The target is an ABM domain-containing protein from bacteria.

Target sequence: MHARATFTQVQPDKLDEAIRIYHDSIVPAAKQQRGFKNLLLLTDRTSGKCITISTWETEADLKANEDSGYYKQQLDKLAPYLSGSATRDIYEVSEAVMAMQ

Starting nanobody, numbered sequentially along the chain: QVQLVESGGGLVQAGGSLRLSCVVSGSTDDTLVSGWYRQAPGKQRELVAAISSGGYIAYVDSVKGRFTISKDNAKKTVYLQMNSLKPEDTADYFCNLLLYGDTFTEVWGQGTQVTVSS

In silico complex, binder last:
Amino acid sequence: MHARATFTQVQPDKLDEAIRIYHDSIVPAAKQQRGFKNLLLLTDRTSGKCITISTWETEADLKANEDSGYYKQQLDKLAPYLSGSATRDIYEVSEAVMAMQ
Amino acid sequence: QVQLVESGGGLVQAGGSLRLSCVVSGSTDDTLVSGWYRQAPGKQRELVAAISSGGYIAYVDSVKGRFTISKDNAKKTVYLQMNSLKPEDTADYFCNLLLYGDTFTEVWGQGTQVTVSS
Repeated sequence: MHARATFTQVQPDKLDEAIRIYHDSIVPAAKQQRGFKNLLLLTDRTSGKCITISTWETEADLKANEDSGYYKQQLDKLAPYLSGSATRDIYEVSEAVMAMQ
Repeated sequence: QVQLVESGGGLVQAGGSLRLSCVVSGSTDDTLVSGWYRQAPGKQRELVAAISSGGYIAYVDSVKGRFTISKDNAKKTVYLQMNSLKPEDTADYFCNLLLYGDTFTEVWGQGTQVTVSS
């Protein structure tokens, strides 16, 4: 299982708009992608810093997803609300635990 | 190497119009978003308008309905049409690109001055 971590800066006064784009468009689209497992969107409302972590069944699924242009297409939806730099990193998921409530 | 050159600034009476142009030299294939920012004396630089490569658009609330961002891909030019100008729109206006890639890269122009007289 592999993960893509996207680090973005969103204008703080546009953060709710960005979250709505995730809920209404990005998350539904991700659920249709081959090998998609999970998505976490982390936000800091004071700074506008955001982290998106998506997980994929295999490294090959993640690579095919990037090569298809899917990832760039999702970033395009957010792009007008971004300020400053953004980064993307790929990780192997070495440990994953979901605590039951 | 991507470079940006702004033009179209100047002095205009309140209620008037200006069109700013940002000509991009170099490759535009990796452009994720193009934007116009402004900075008034003693103020921080603020986003005015942005347009993504796929055509998604955002404006700061104070310019909605008055300003329009657009692009011409054949001319490698980003436009800001500014209508119903107010004295509070007086600022240096800067073009900006965010380039998509393994590393995201931000490119700035030198700016063009807009002065709105009452």

All structures and effects on binding here are predictions from computer-built interfaces, not measurements.

The first candidate pairs D29A with F104W. The binder's Asp29, in CDR1, only grazes target Lys72, while its Phe104, in CDR3, rests on target Leu75, Ala86 and Thr87. Do these replacements disrupt association? No, predicted association is about the same, so the starting design remains the incumbent. Ala29 still grazes Lys72, and Trp104 trades Thr87 for Leu82, perhaps an even exchange.

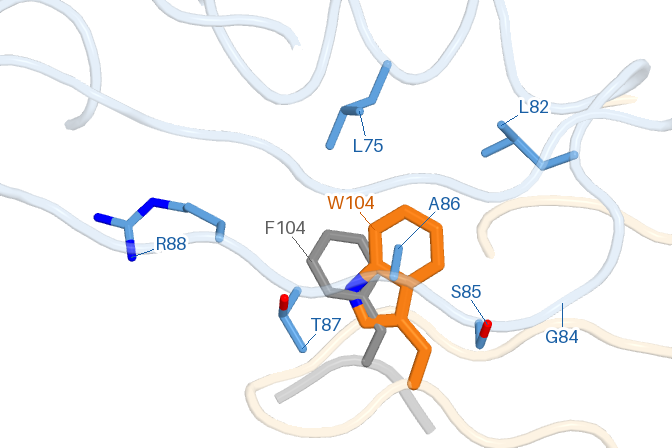
F104W near target Leu75, Leu82, Ala86 and Thr87, with the old side chain gray, the new one orange and target residues blue. Each close-up shows one of several predicted models, with close polar atoms joined by dashes; a bond that most other predictions lack is treated as absent in the text.

In CDR2, Ser52 hydrogen-bonds to target Asp76 and touches Pro80, while Tyr56 lies against Asp76, Lys77 and Pro80. Do S52R and Y56I hurt binding? Yes, predicted binding is far worse. No reliable pose emerges. Arginine may be too long for serine's niche, or isoleucine a poor substitute for a flat ring.

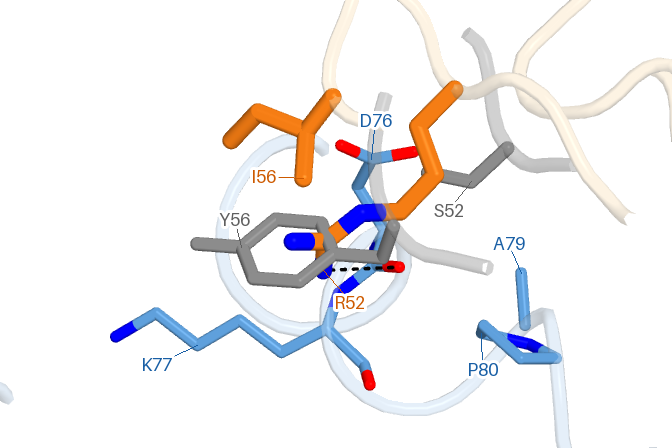
S52R and Y56I beside target Asp76, Lys77 and Pro80.

The binder's Leu32, in CDR1, touches target Leu75 and Ala79, and its Ala58, in CDR2, touches Pro80 and Tyr81. Do L32V and A58W together hurt or help? They hurt badly, by prediction. The model cannot place this candidate with confidence. Tryptophan may crowd a spot that suits alanine, though the shorter valine could share the blame.

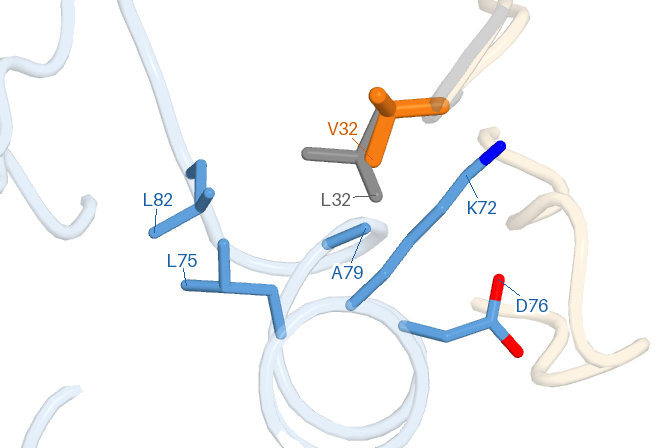
L32V, laid onto the earlier design's pose, near target Leu75 and Ala79.

Tyr100 in CDR3 lies against Tyr71, Lys72 and Leu75 of a target helix and hydrogen-bonds to Arg88. Would ordering Y100N give us a better binder? No, a worse one is predicted. Its pose is uncertain, but asparagine probably lacks the surface and reach to span helix and strand.

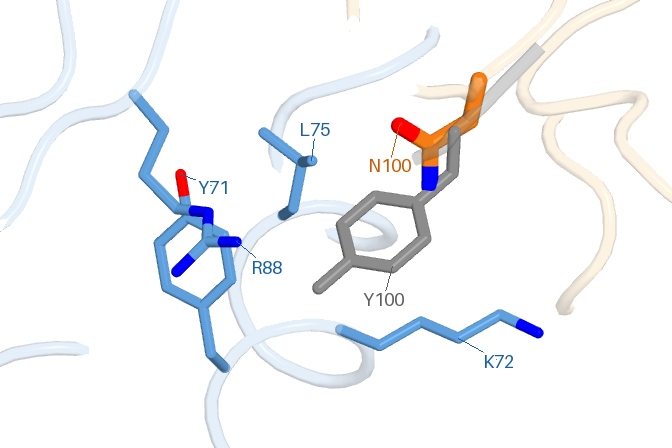
Y100N with target Tyr71, Lys72, Leu75 and Arg88.

L32K puts a charge where the binder's leucine meets target Leu75 and Ala79. Should we expect binding to change? No, predicted binding stays about level, and the incumbent stands. Lys32 finds no lasting partner and the pose shifts. The binder loses contacts with target Gln11 and Pro80 and its salt bridge to Lys14. In possible compensation, its Tyr100 reaches Ala79 and Leu82, and its Gly101 forms a backbone hydrogen bond with Ala86.

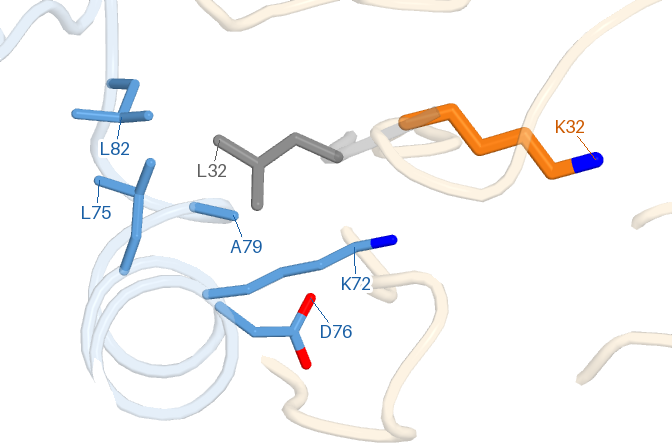
L32K near target Leu75, Ala79 and Leu82.

Gly55 in CDR2 just brushes target Asp76, and Asp102 in CDR3 forms a salt bridge with Arg88. Is the candidate with G55T and D102Y a stronger binder? No, it is predicted to be weaker. No dependable pose is found. Losing the charge pair could matter, as could replacing a flexible glycine.

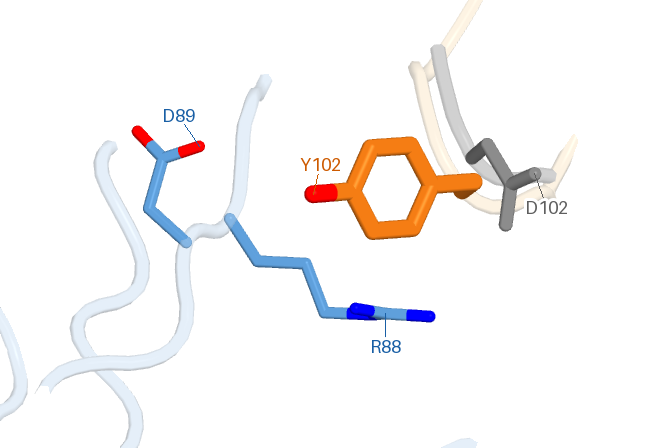
D102Y beside target Arg88 and Asp89.

The binder's Tyr56 covers target Asp76, Lys77 and Pro80, while Glu106 in CDR3 scarcely meets Gly84. Do Y56W and E106L disrupt association? Yes, modelled association suffers. With the pose unresolved, contacts cannot tell us which replacement is responsible.

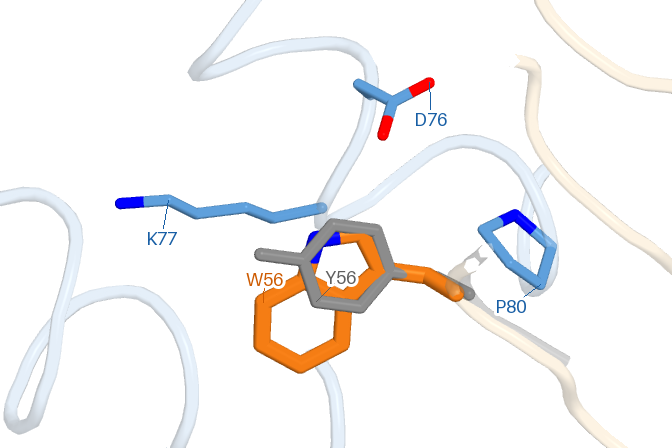
Y56W with target Asp76, Lys77 and Pro80.

The binder's Leu32 and Tyr100 share target Leu75, with Leu32 also touching Ala79 and Tyr100 reaching Tyr71, Lys72 and Arg88. Do L32Y and Y100A hurt binding? Yes, the predicted loss is large. No convincing pose results. Removing the ring at 100 is a likely cause, given Y100N, but added bulk at 32 may contribute.

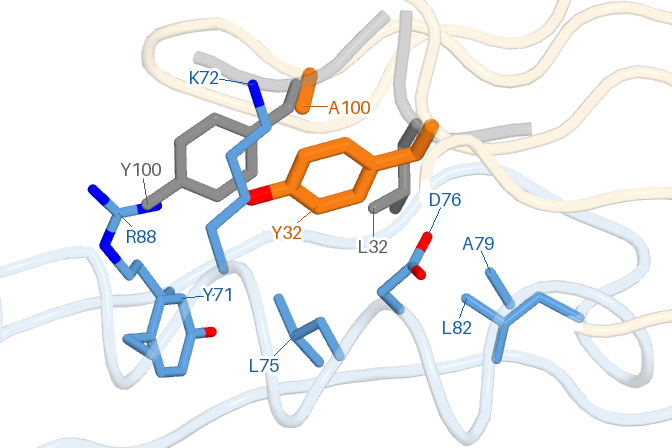
L32Y and Y100A around target Tyr71, Lys72, Leu75, Ala79 and Arg88.

Thr31 in CDR1 has no regular target contact, while the binder's Phe104 sits on target Leu75, Ala86 and Thr87. Do T31V and F104M hurt or help? They help predicted binding, and this candidate becomes the incumbent. Val31 also lacks a steady partner. Met104 keeps the packing and adds a backbone-to-backbone hydrogen bond with Ala86. A flexible side chain may let the loop settle against the strand, although the pair shares the credit.

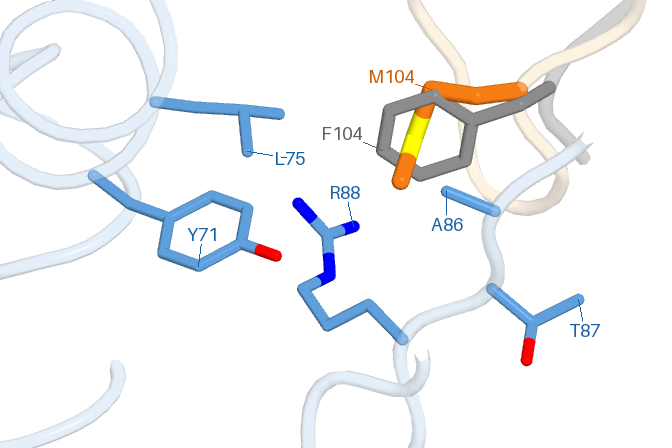
F104M against target Leu75, Ala86 and Thr87.

Leu98 in CDR3 touches Leu82 in a target loop. Would ordering L98Y give us a better binder? No, the prediction is worse than for the incumbent. Yet Tyr98 keeps Leu82, touches Gly84 and hydrogen-bonds to the backbone of Gly84 and Ala86. These contacts do not explain the loss.

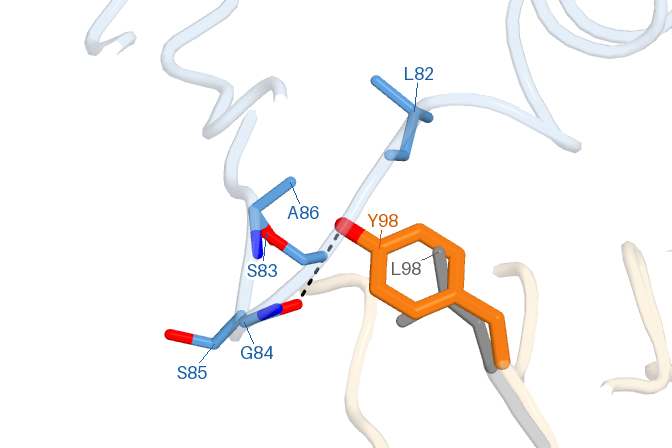
L98Y beside target Leu82, Gly84 and Ala86.

Ala50 in CDR2 rests on target Pro80. Should we expect A50P to leave binding intact? Yes, computed binding hardly moves, and the incumbent keeps its alanine. Pro50 makes the same contact, so either compact side chain seems to fit.

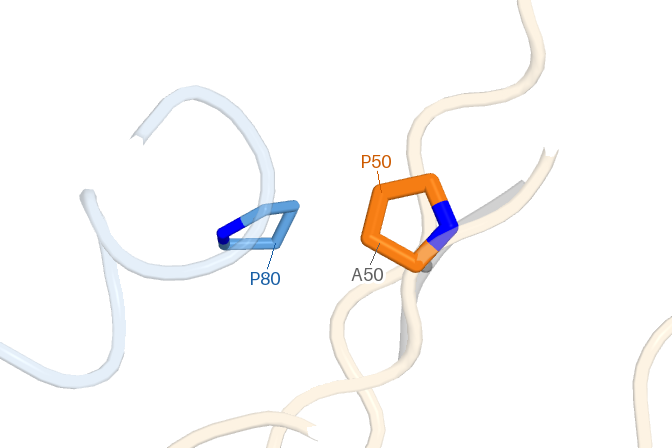
A50P next to target Pro80.

The incumbent's Met104 touches target Leu75, Ala86 and Thr87, with a backbone hydrogen bond to Ala86. Is the M104H candidate a stronger binder? No, it is weaker in the model. His104 touches the same residues and bonds to Ala86's backbone, but the backbone-to-backbone pairing goes, as does binder Leu32's contact with target Asp76. A polar ring may suit this greasy patch poorly.

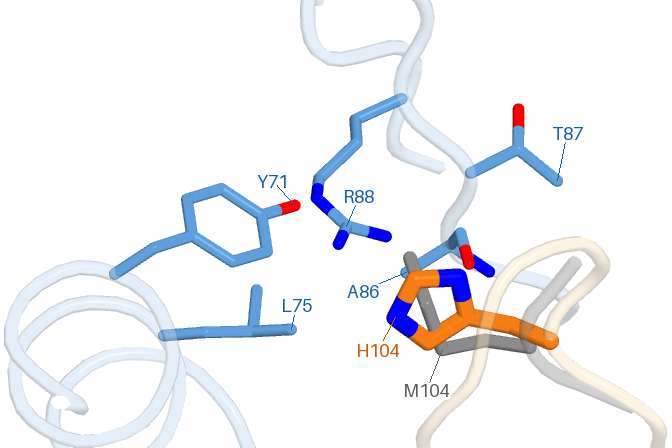
M104H against target Leu75, Ala86 and Thr87.

The incumbent's Leu32 meets target Leu75, Asp76 and Ala79, and its Tyr100 spans Tyr71, Lys72, Leu75 and Arg88. Do L32E and Y100W disrupt association? Yes, predicted association weakens. Glu32 loses Leu75 and brings a negative charge near Asp76, inviting repulsion. Trp100 keeps the helix contacts but drops the hydrogen bond to Arg88, and binder Met104 leaves Thr87. Either replacement could be costly.

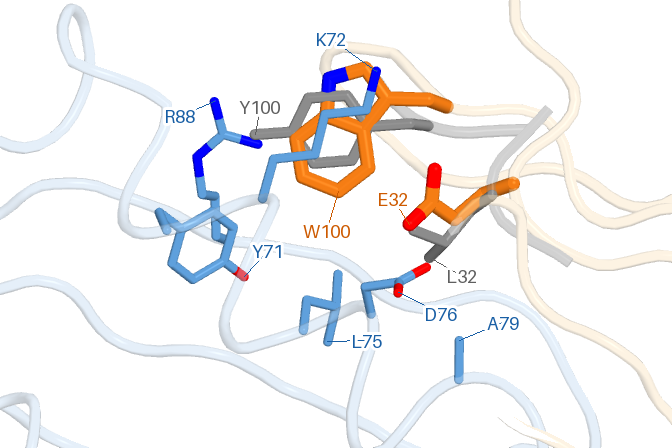
Y100W and L32E near target Tyr71, Lys72, Leu75, Asp76 and Arg88.

Now Y56W comes alone, replacing the binder's ring on target Asp76, Lys77 and Pro80. Does it hurt binding? Yes, computed binding falls. Trp56 touches the same residues, so the contacts offer no explanation.

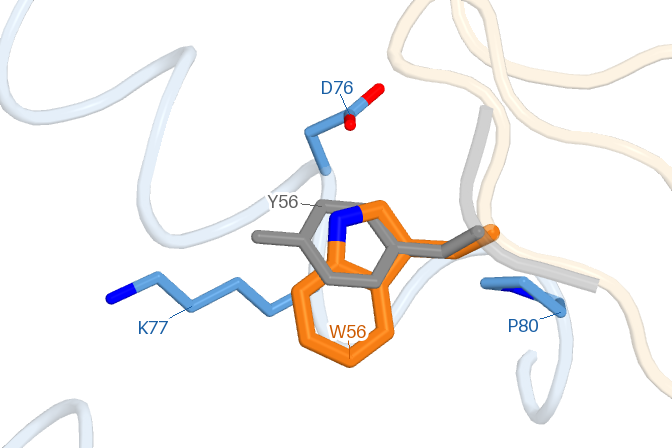
Y56W over target Asp76, Lys77 and Pro80.

Val33 in CDR1 touches target Ala79. Does V33A hurt or help? It is predicted to help, giving us a new incumbent. Ala33 still meets Ala79, while binder Met104 loses Thr87. The contacts do not account for the gain, though a smaller side chain may sit more easily against the helix.

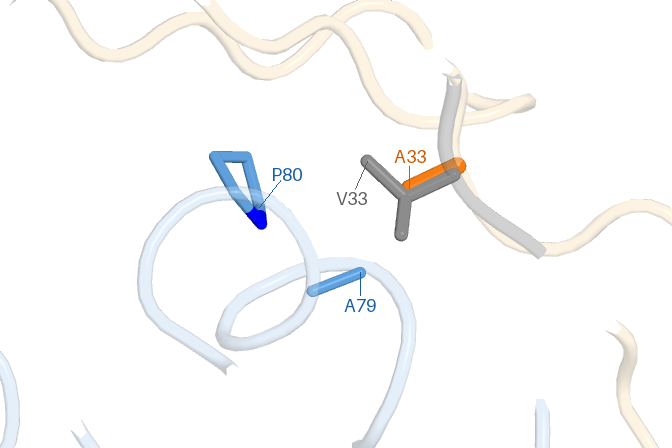
V33A facing target Ala79 and Pro80.

In this incumbent, Tyr56 covers target Asp76, Lys77 and Pro80, and Tyr100 covers Tyr71, Lys72 and Leu75. Would ordering Y56N with Y100L give us a better binder? No, we should expect a worse one. Asn56 hydrogen-bonds to Asp76 but loses Lys77, and Leu100 loses Tyr71. Binder Met104 gains Leu82, but Ser52's bond to the Asp76 backbone and Asp102's salt bridge to Arg88 disappear. The smaller side chains probably cover too little helix.

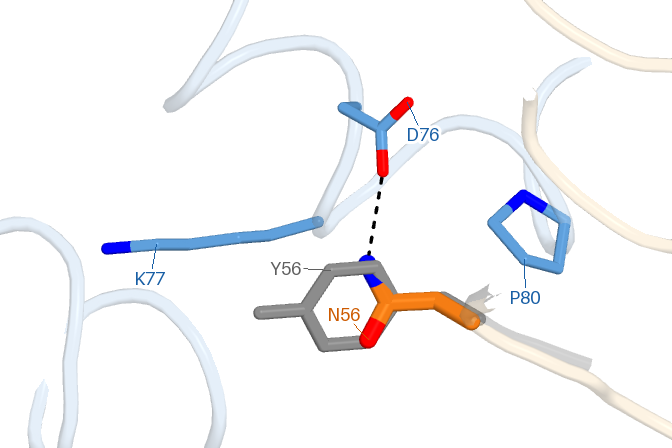
Y56N beside target Asp76, Lys77 and Pro80.

L98Y returns, now alongside Ala33, again replacing the binder's leucine on target Leu82. Should we expect binding to change? Yes, for the better by prediction, and this candidate becomes the incumbent. Tyr98 touches Leu82 and Ser83 and hydrogen-bonds to the Gly84 backbone. Binder Tyr100 regains its bond to Arg88 and Met104 regains Thr87, though Ala58 leaves Pro80 and Asp102 loses its salt bridge. Only V33A separates this from the earlier attempt, so alanine may leave room for tyrosine to sit differently.

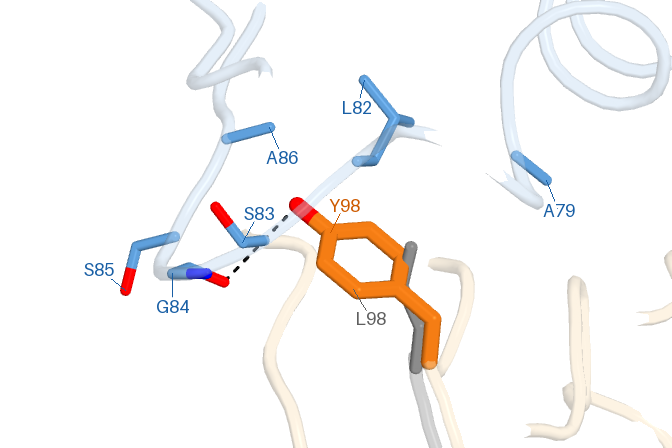
L98Y along target Leu82, Ser83 and Gly84.

Ser53 in CDR2 hydrogen-bonds to target Asp76 through both backbone and side chain, while the binder's Met104 holds Leu75, Ala86 and Thr87. Is the candidate with S53K and M104H a stronger binder? No, it is predicted to be far weaker. Lys53 keeps only the backbone bond, and His104 moves to Gly84 and Ser85. Binder Tyr98 gains Gly84, but Leu32 loses Asp76 and Thr103 loses Thr87. Histidine was unfavorable before, and losing serine's hydroxyl probably adds to the cost.

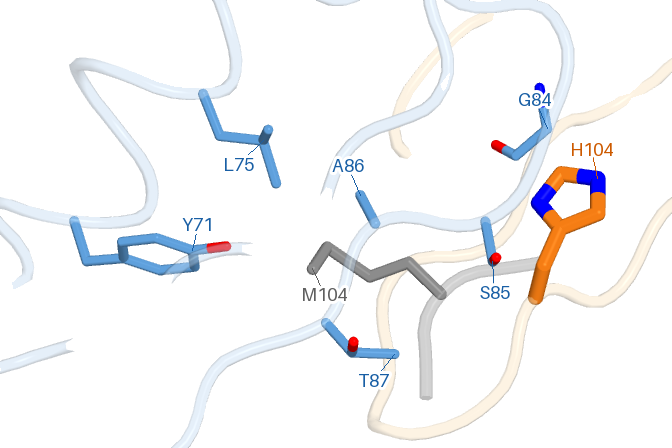
M104H near target Leu75, Gly84, Ser85, Ala86 and Thr87.

The best design is therefore the incumbent carrying T31V, V33A, L98Y and F104M, with a confidently modelled interface and far better predicted binding than the start.

Final sequence: QVQLVESGGGLVQAGGSLRLSCVVSGSTDDVLASGWYRQAPGKQRELVAAISSGGYIAYVDSVKGRFTISKDNAKKTVYLQMNSLKPEDTADYFCNLYLYGDTMTEVWGQGTQVTVSS

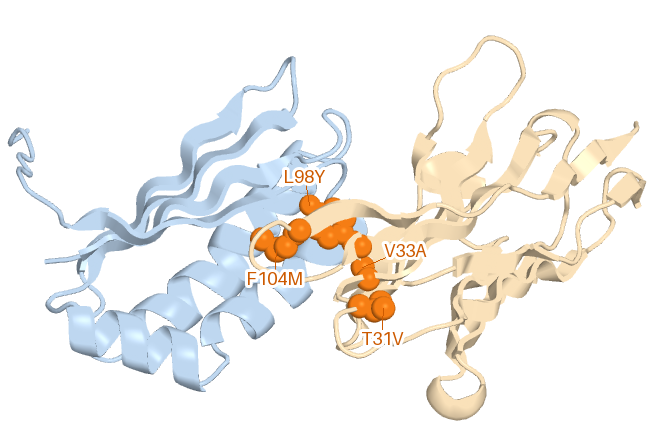
The final complex, with the target pale blue, the binder pale orange and the side chains that differ from the start as orange spheres.

What, then, does this target want? Along its helix from Tyr71 to Tyr81, the predictions favor tyrosines at binder positions 56 and 100, the latter also reaching Arg88. They favor small residues at 33 and 50, and keeping Ser52, Ser53 and Gly54 to hydrogen-bond with target Asp76. Binder Leu32 packs here too, although lysine is tolerated in a shifted pose. Along the target's loop and strand from Leu82 to Thr87, they favor flexible, nonpolar Met104, introduced with Val31, and Tyr98 once Ala33 is present. The binder's Asp102 salt bridge appears dispensable.

The predictions argue against tryptophan at 56, histidine at 104 and asparagine at 100. On the weaker evidence of paired replacements, they also discourage long basic side chains at 52 and 53, bulk at 58 and a negative charge at 32.